Student: What is the target?

Tutor: It is a CdiI immunity protein domain-containing protein. The site is a mostly helical surface where acidic side chains surround tryptophans and a short loop.

Student: The target sequence is: MSIYSNIDKYIDYFSNTNREFCIIVSGYPEYEDELYNFIDEVYKSDLLKKDYRPYLESLEDSEELFNIIGTEEIIEYIDMADFETVKALLTYYVRWHRFDDEAWEWVAETGIFFKLLNRIKEIVG

The binder is a nanobody, numbered sequentially along its chain, and starts as: QVQLQESGGGLVQAGDSLRLSCAASGRTVRLKAMGWFRQAPGKEREFVAASSGITYYADSVKGRFTISRNNAKNTVYLQMNSLKPEDTAVYYCVAAPKYLIRRVLLPEDVDYWGQGTQVTVSS

A model of the two together, with the target as the first chain:
């Protein structure tokens, strides 16, 4: 099943930002199976934009984007983003885990995954 | 109940540096955000810096102050360089059990407050 056929399931999962997306075991996050399944499906899909960082850096508003990417202002930015930008942002947040293994918890709890998935559904549906 | 204990305040000359520390104790909940507010005499409490996934700074301290955090010890630090008389204030450690993603926090955004440590910067 593609991530697109599962998108409503993942929207529902991320809609509850009070969910315990992970627990800390011996100093490391252990995420819920549903979150790991979501990440795996992103990696197997065309939503994963491998050139995401050069793409985001090429945007006319790149400097402002990188100033807001870790703030609540990104939520309103996503509302108006086109499909390629949404894919690049999704990839940015998914790949941030390479630098901070608690990053997915932050992205989920702040509602960014929920917003990205809703925007994807708006564009493709 | 969470208790926040600040240390490292004092009297210094303009241009000097200080490092503030804050340790959290007595908690049963994970503190995902920790940071600092300050209150100068006769003024309202104002946001200084926070660590909440990433770091945030008030414009007045950017480039001079650095927040850092030791999650294993629930401790946050504020390195204050190039201090000015305008930095004179009581500095409060703050914390929340959720991630905060505002560039500038308001006092109502945080759940826990320390008792404060005085920083005085003379000319």

How are its mutations judged?

Tutor: Each trial is compared with the parent sequence, the best design so far. All structures and outcomes are computed from models of the interface, not measured.

Student: What does I101L do in the binder's CDR3?

Tutor: It is predicted to be harmless, but no better, so the parent stays. Leucine keeps isoleucine's contacts with target T71, E72, W106 and T110 and its backbone hydrogen bond with E72. It also reaches target I112, without evident benefit.

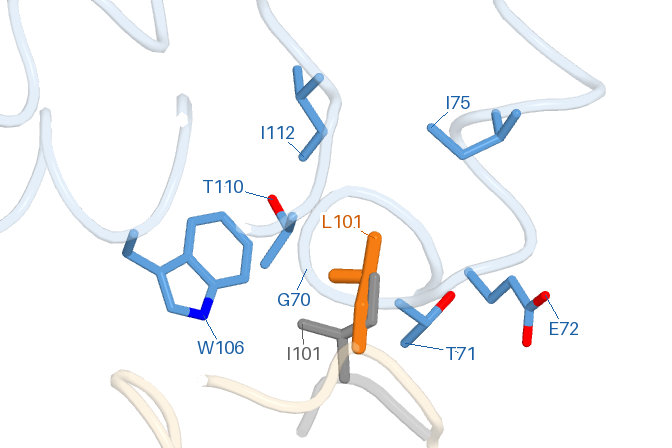
I101L near target T71, E72, W106 and I112, with the old side chain gray, the new one orange and target residues blue. Throughout, dashed lines are the polar contacts of just the one model drawn; the description keeps to bonds found in a majority of the models.

Student: What about I54R+Y99W+R103G+V104I?

Tutor: It scores far below the parent, with no reliable placement on the target. In the parent, I54 touches target G70, Y99 lies against target E105, W106 and E109, and R103 forms salt bridges with target E64 and E73. V104 has no steady contact. Glycine cannot make those bridges, but no single mutation can be blamed.

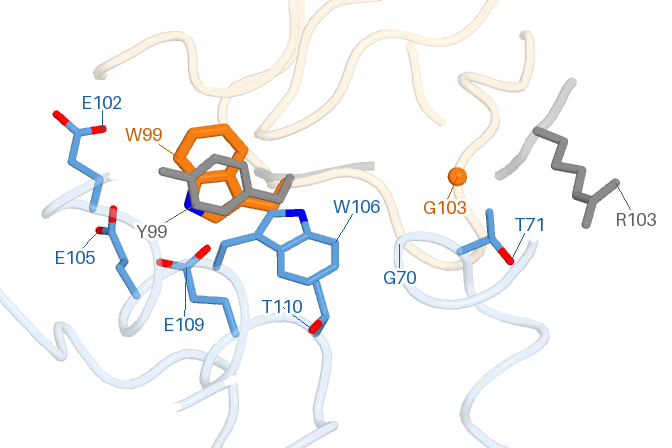
Y99W and R103G, overlaid on the earlier design's pose, near target T71, E105, W106 and E109.

Student: And R30G, in CDR1?

Tutor: Predicted binding is sharply reduced, and the binding position becomes uncertain. The arginine rests against target I24 and pairs with target E102 and E105. Glycine offers neither reach nor charge, which suggests R30 is an anchor.

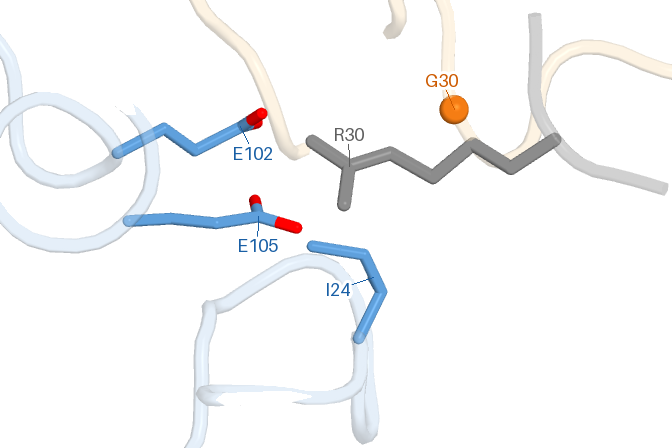
R30G beside target I24, E102 and E105.

Student: How does I54V fare in CDR2?

Tutor: Predicted binding is improved, and this becomes the parent. Isoleucine touches target G70, whereas valine sits against target W96 and W106. Being one carbon smaller may let it settle beside those rings.

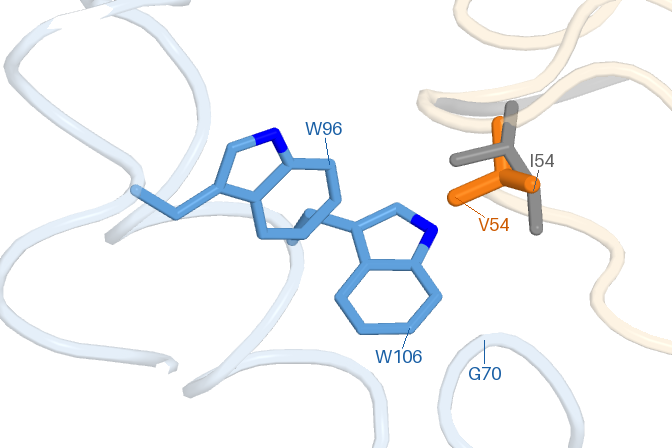
I54V with target G70, W96 and W106.

Student: What happens with I101S?

Tutor: It is predicted to be very harmful. Serine keeps the contact and backbone hydrogen bond with target E72 but loses T71, W106 and T110. This spot appears to need a sizeable hydrophobic side chain.

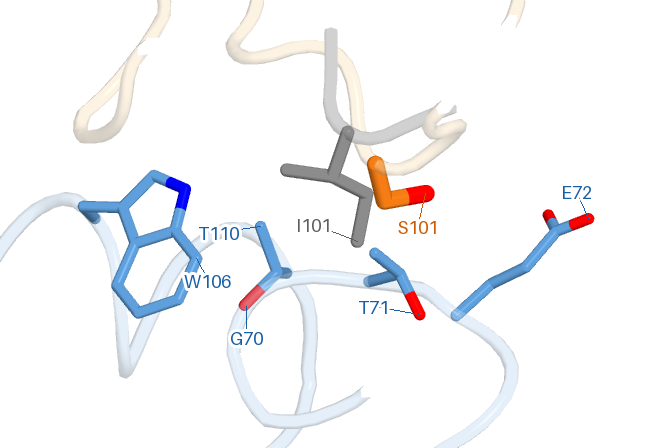
I101S among target T71, E72, W106 and T110.

Student: And I101L, now with V54 present?

Tutor: It scores below the parent. Leucine adds contacts with target I75 and I112 but loses the backbone hydrogen bond with E72. Binder Y99 also switches its hydrogen bond from target E105 to E102 and gains a backbone bond to E109. The extra contacts may not make up for the displaced bonds.

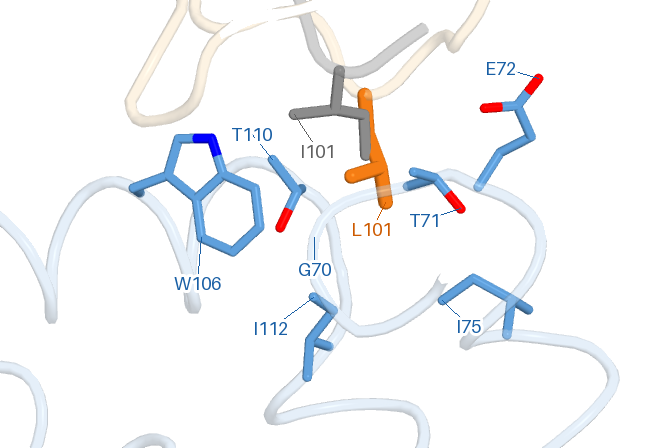
I101L near target E72, I75, W106 and I112.

Student: What comes of K32P+Y56F+Y99G+I101L?

Tutor: Predicted binding is greatly reduced, and no dependable complex emerges. Proline cannot make K32's salt bridges with target E105 and E109. Phenylalanine lacks the hydroxyl that bonds Y56 to the backbone of target G70, and glycine removes Y99's ring. Their separate costs, and leucine's part, are unknown.

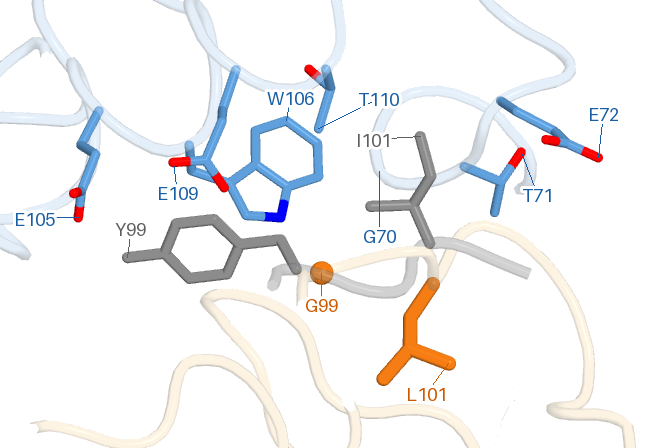
I101L and Y99G, overlaid on the earlier design's pose, near target E72, E105, W106 and E109.

Student: How about V54S+Y56R+I101L+R103K?

Tutor: This scores far above the parent and replaces it. S54 leaves the target's tryptophans and hydrogen-bonds to the backbone of target G70, a role previously filled by Y56. R56 lies against target T71, while L101 keeps isoleucine's contacts. K103 retains target T71 and the salt bridge with E73, but drops arginine's contacts with N67. Binder S52 loses its backbone bond to target W106.

A small hydroxyl plausibly suits the loop's backbone, and added positive charge may suit this acidic surface, but this trial cannot apportion the gain.

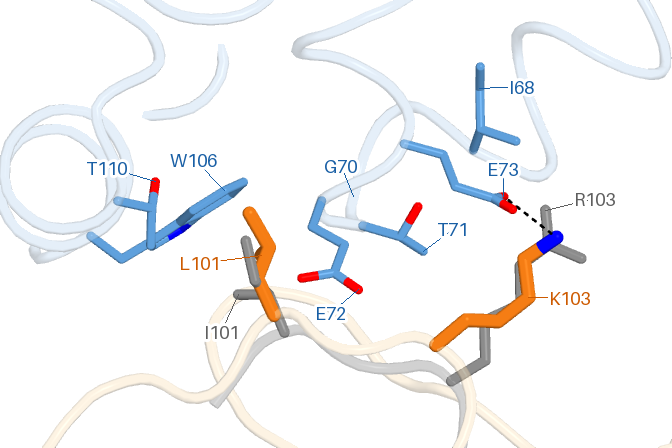
I101L and R103K with target T71, E72, E73 and W106.

Student: What does G53I do in CDR2?

Tutor: It is predicted to be very harmful, leaving the binder without a well-defined position. The glycine only grazes target W96 and W106. There may be no room for a branched side chain, or the loop may need glycine's flexibility.

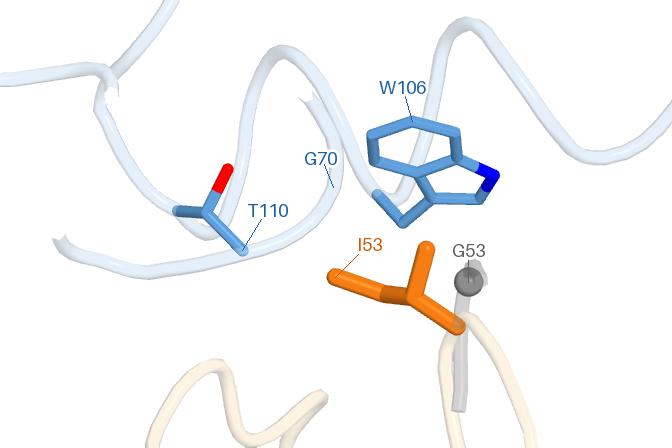
G53I near target G70, W106 and T110.

Student: And Y99L?

Tutor: The variant scores far below the parent and cannot be placed with confidence. Tyrosine hydrogen-bonds to target E105 and lies along E105, W106 and E109. Leucine has neither the hydroxyl nor the flat ring, so hydrophobicity alone seems insufficient.

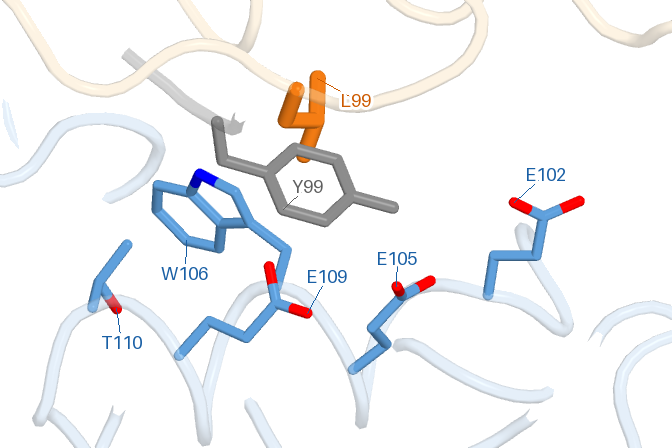
Y99L beside target E105, W106 and E109.

Student: What is the effect of S54I?

Tutor: Predicted binding is much reduced. Isoleucine touches target G70 and W96 but cannot form serine's hydrogen bond to the G70 backbone. With Y56 gone too, that bond may be especially valuable.

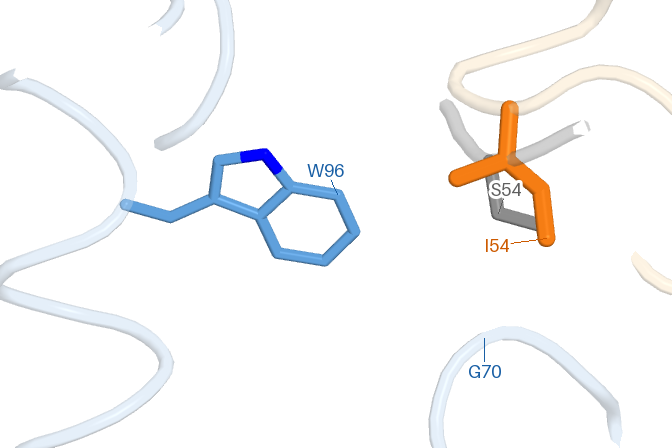
S54I with target G70 and W96.

Student: How does R102Y turn out in CDR3?

Tutor: It scores far below the parent. Both side chains lie against target E72, so the local contacts explain little. Losing a positive charge near that glutamate may matter, and a salt bridge between binder framework residue K73 and target E102 also disappears.

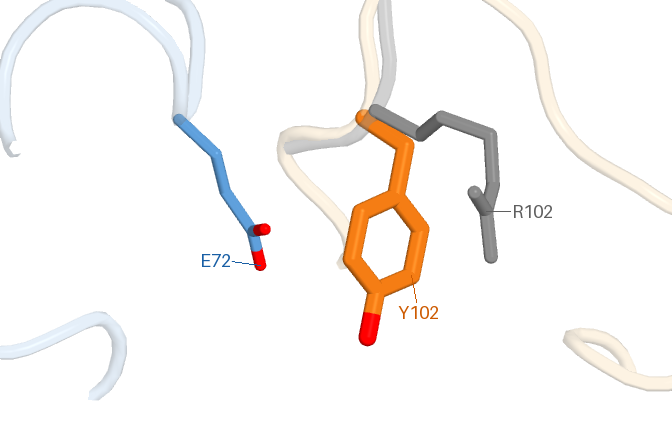
R102Y beside target E72.

Student: What about L101I?

Tutor: The reversal is predicted to be harmful. Isoleucine keeps target T71, E72, T110 and the backbone bond with E72, but loses W106, although binder S52 regains its bond to that tryptophan. Leucine is favored here after being neutral or harmful in earlier parents, so the choice seems to depend on the surrounding residues.

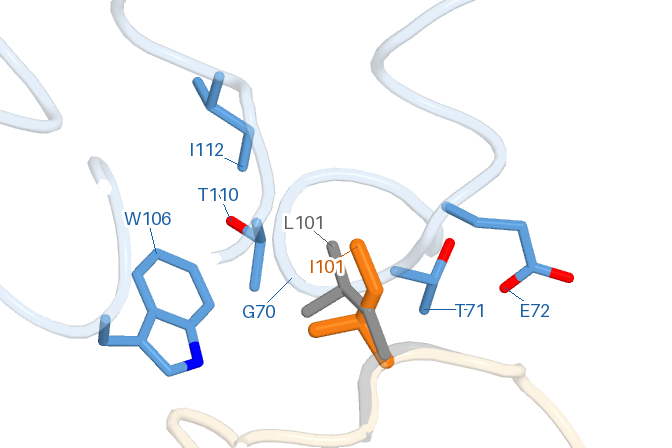
L101I among target T71, E72, W106 and T110.

Student: And R30K+S54D+Y99K+K103F?

Tutor: Predicted binding is greatly reduced, with no trustworthy arrangement of the pair. Lysine keeps R30's charge but has less reach toward target E102 and E105. D54 brings negative charge to an acidic site, K99 lacks the ring that meets target W106, and F103 cannot form a salt bridge with target E73. Any of these could contribute.

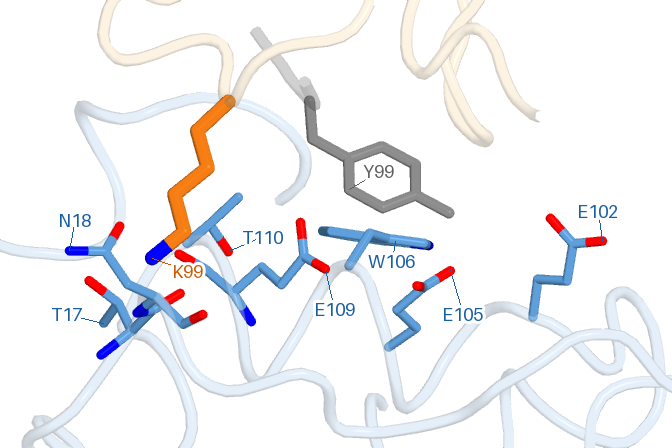
Y99K, overlaid on the earlier design's pose, near target E105, W106 and E109.

Student: What does S54R do?

Tutor: It is predicted to be very harmful, and the model finds no convincing fit. Serine sits close against target G70, bonded to its backbone. Arginine is probably too large there, despite the target's negative charge.

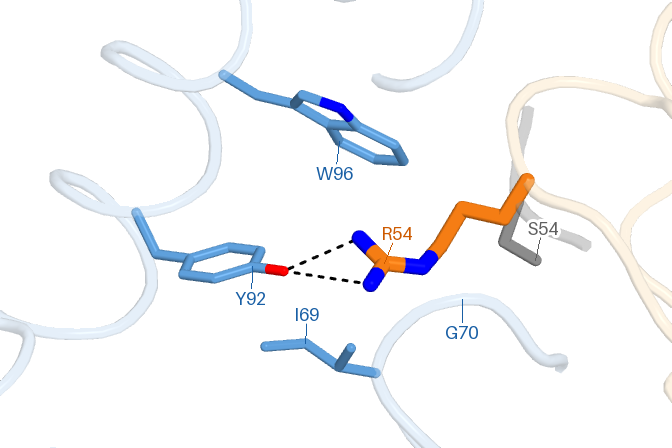
S54R near target I69, G70, Y92 and W96.

Student: Which design is best overall?

Tutor: The one carrying I54S+Y56R+I101L+R103K relative to the start. It scores far above the starting design, with a confidently predicted interface. Its sequence is: QVQLQESGGGLVQAGDSLRLSCAASGRTVRLKAMGWFRQAPGKEREFVAASSGSTRYADSVKGRFTISRNNAKNTVYLQMNSLKPEDTAVYYCVAAPKYLLRKVLLPEDVDYWGQGTQVTVSS

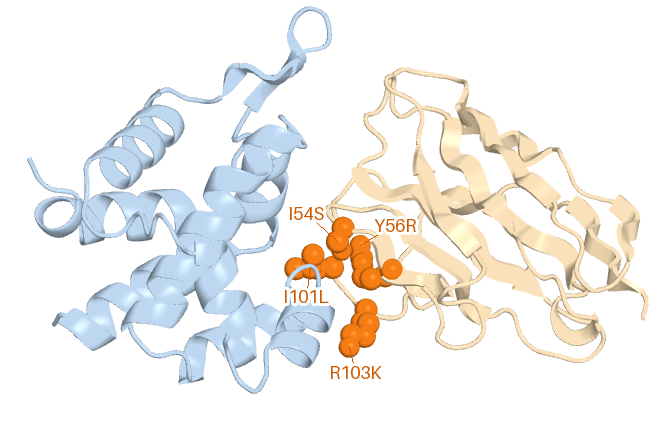
The whole final complex, with the target pale blue, the binder pale orange and side chains that differ from the start as orange spheres.

Student: So what does this target want from a binder?

Tutor: The predictions favor positive side chains facing its glutamates. Single mutations support binder R30, at target E102 and E105, and binder R102, beside target E72. Binder K32, K73 and K103 also form salt bridges, and R56 meets target T71, but none is tested alone.

They also favor tyrosine at binder position 99, against target E105, W106 and E109. Position 101 wants a sizeable hydrophobic residue, leucine in this design, that meets target W106 and T110 while its backbone bonds with E72. In CDR2, the preference is for glycine at 53 and a small residue at 54, here a serine bonded to target G70.

The changes to avoid, by these predictions, are adding bulk at 53 or 54, shrinking 101 to serine, and giving up Y99 or the arginines at 30 and 102.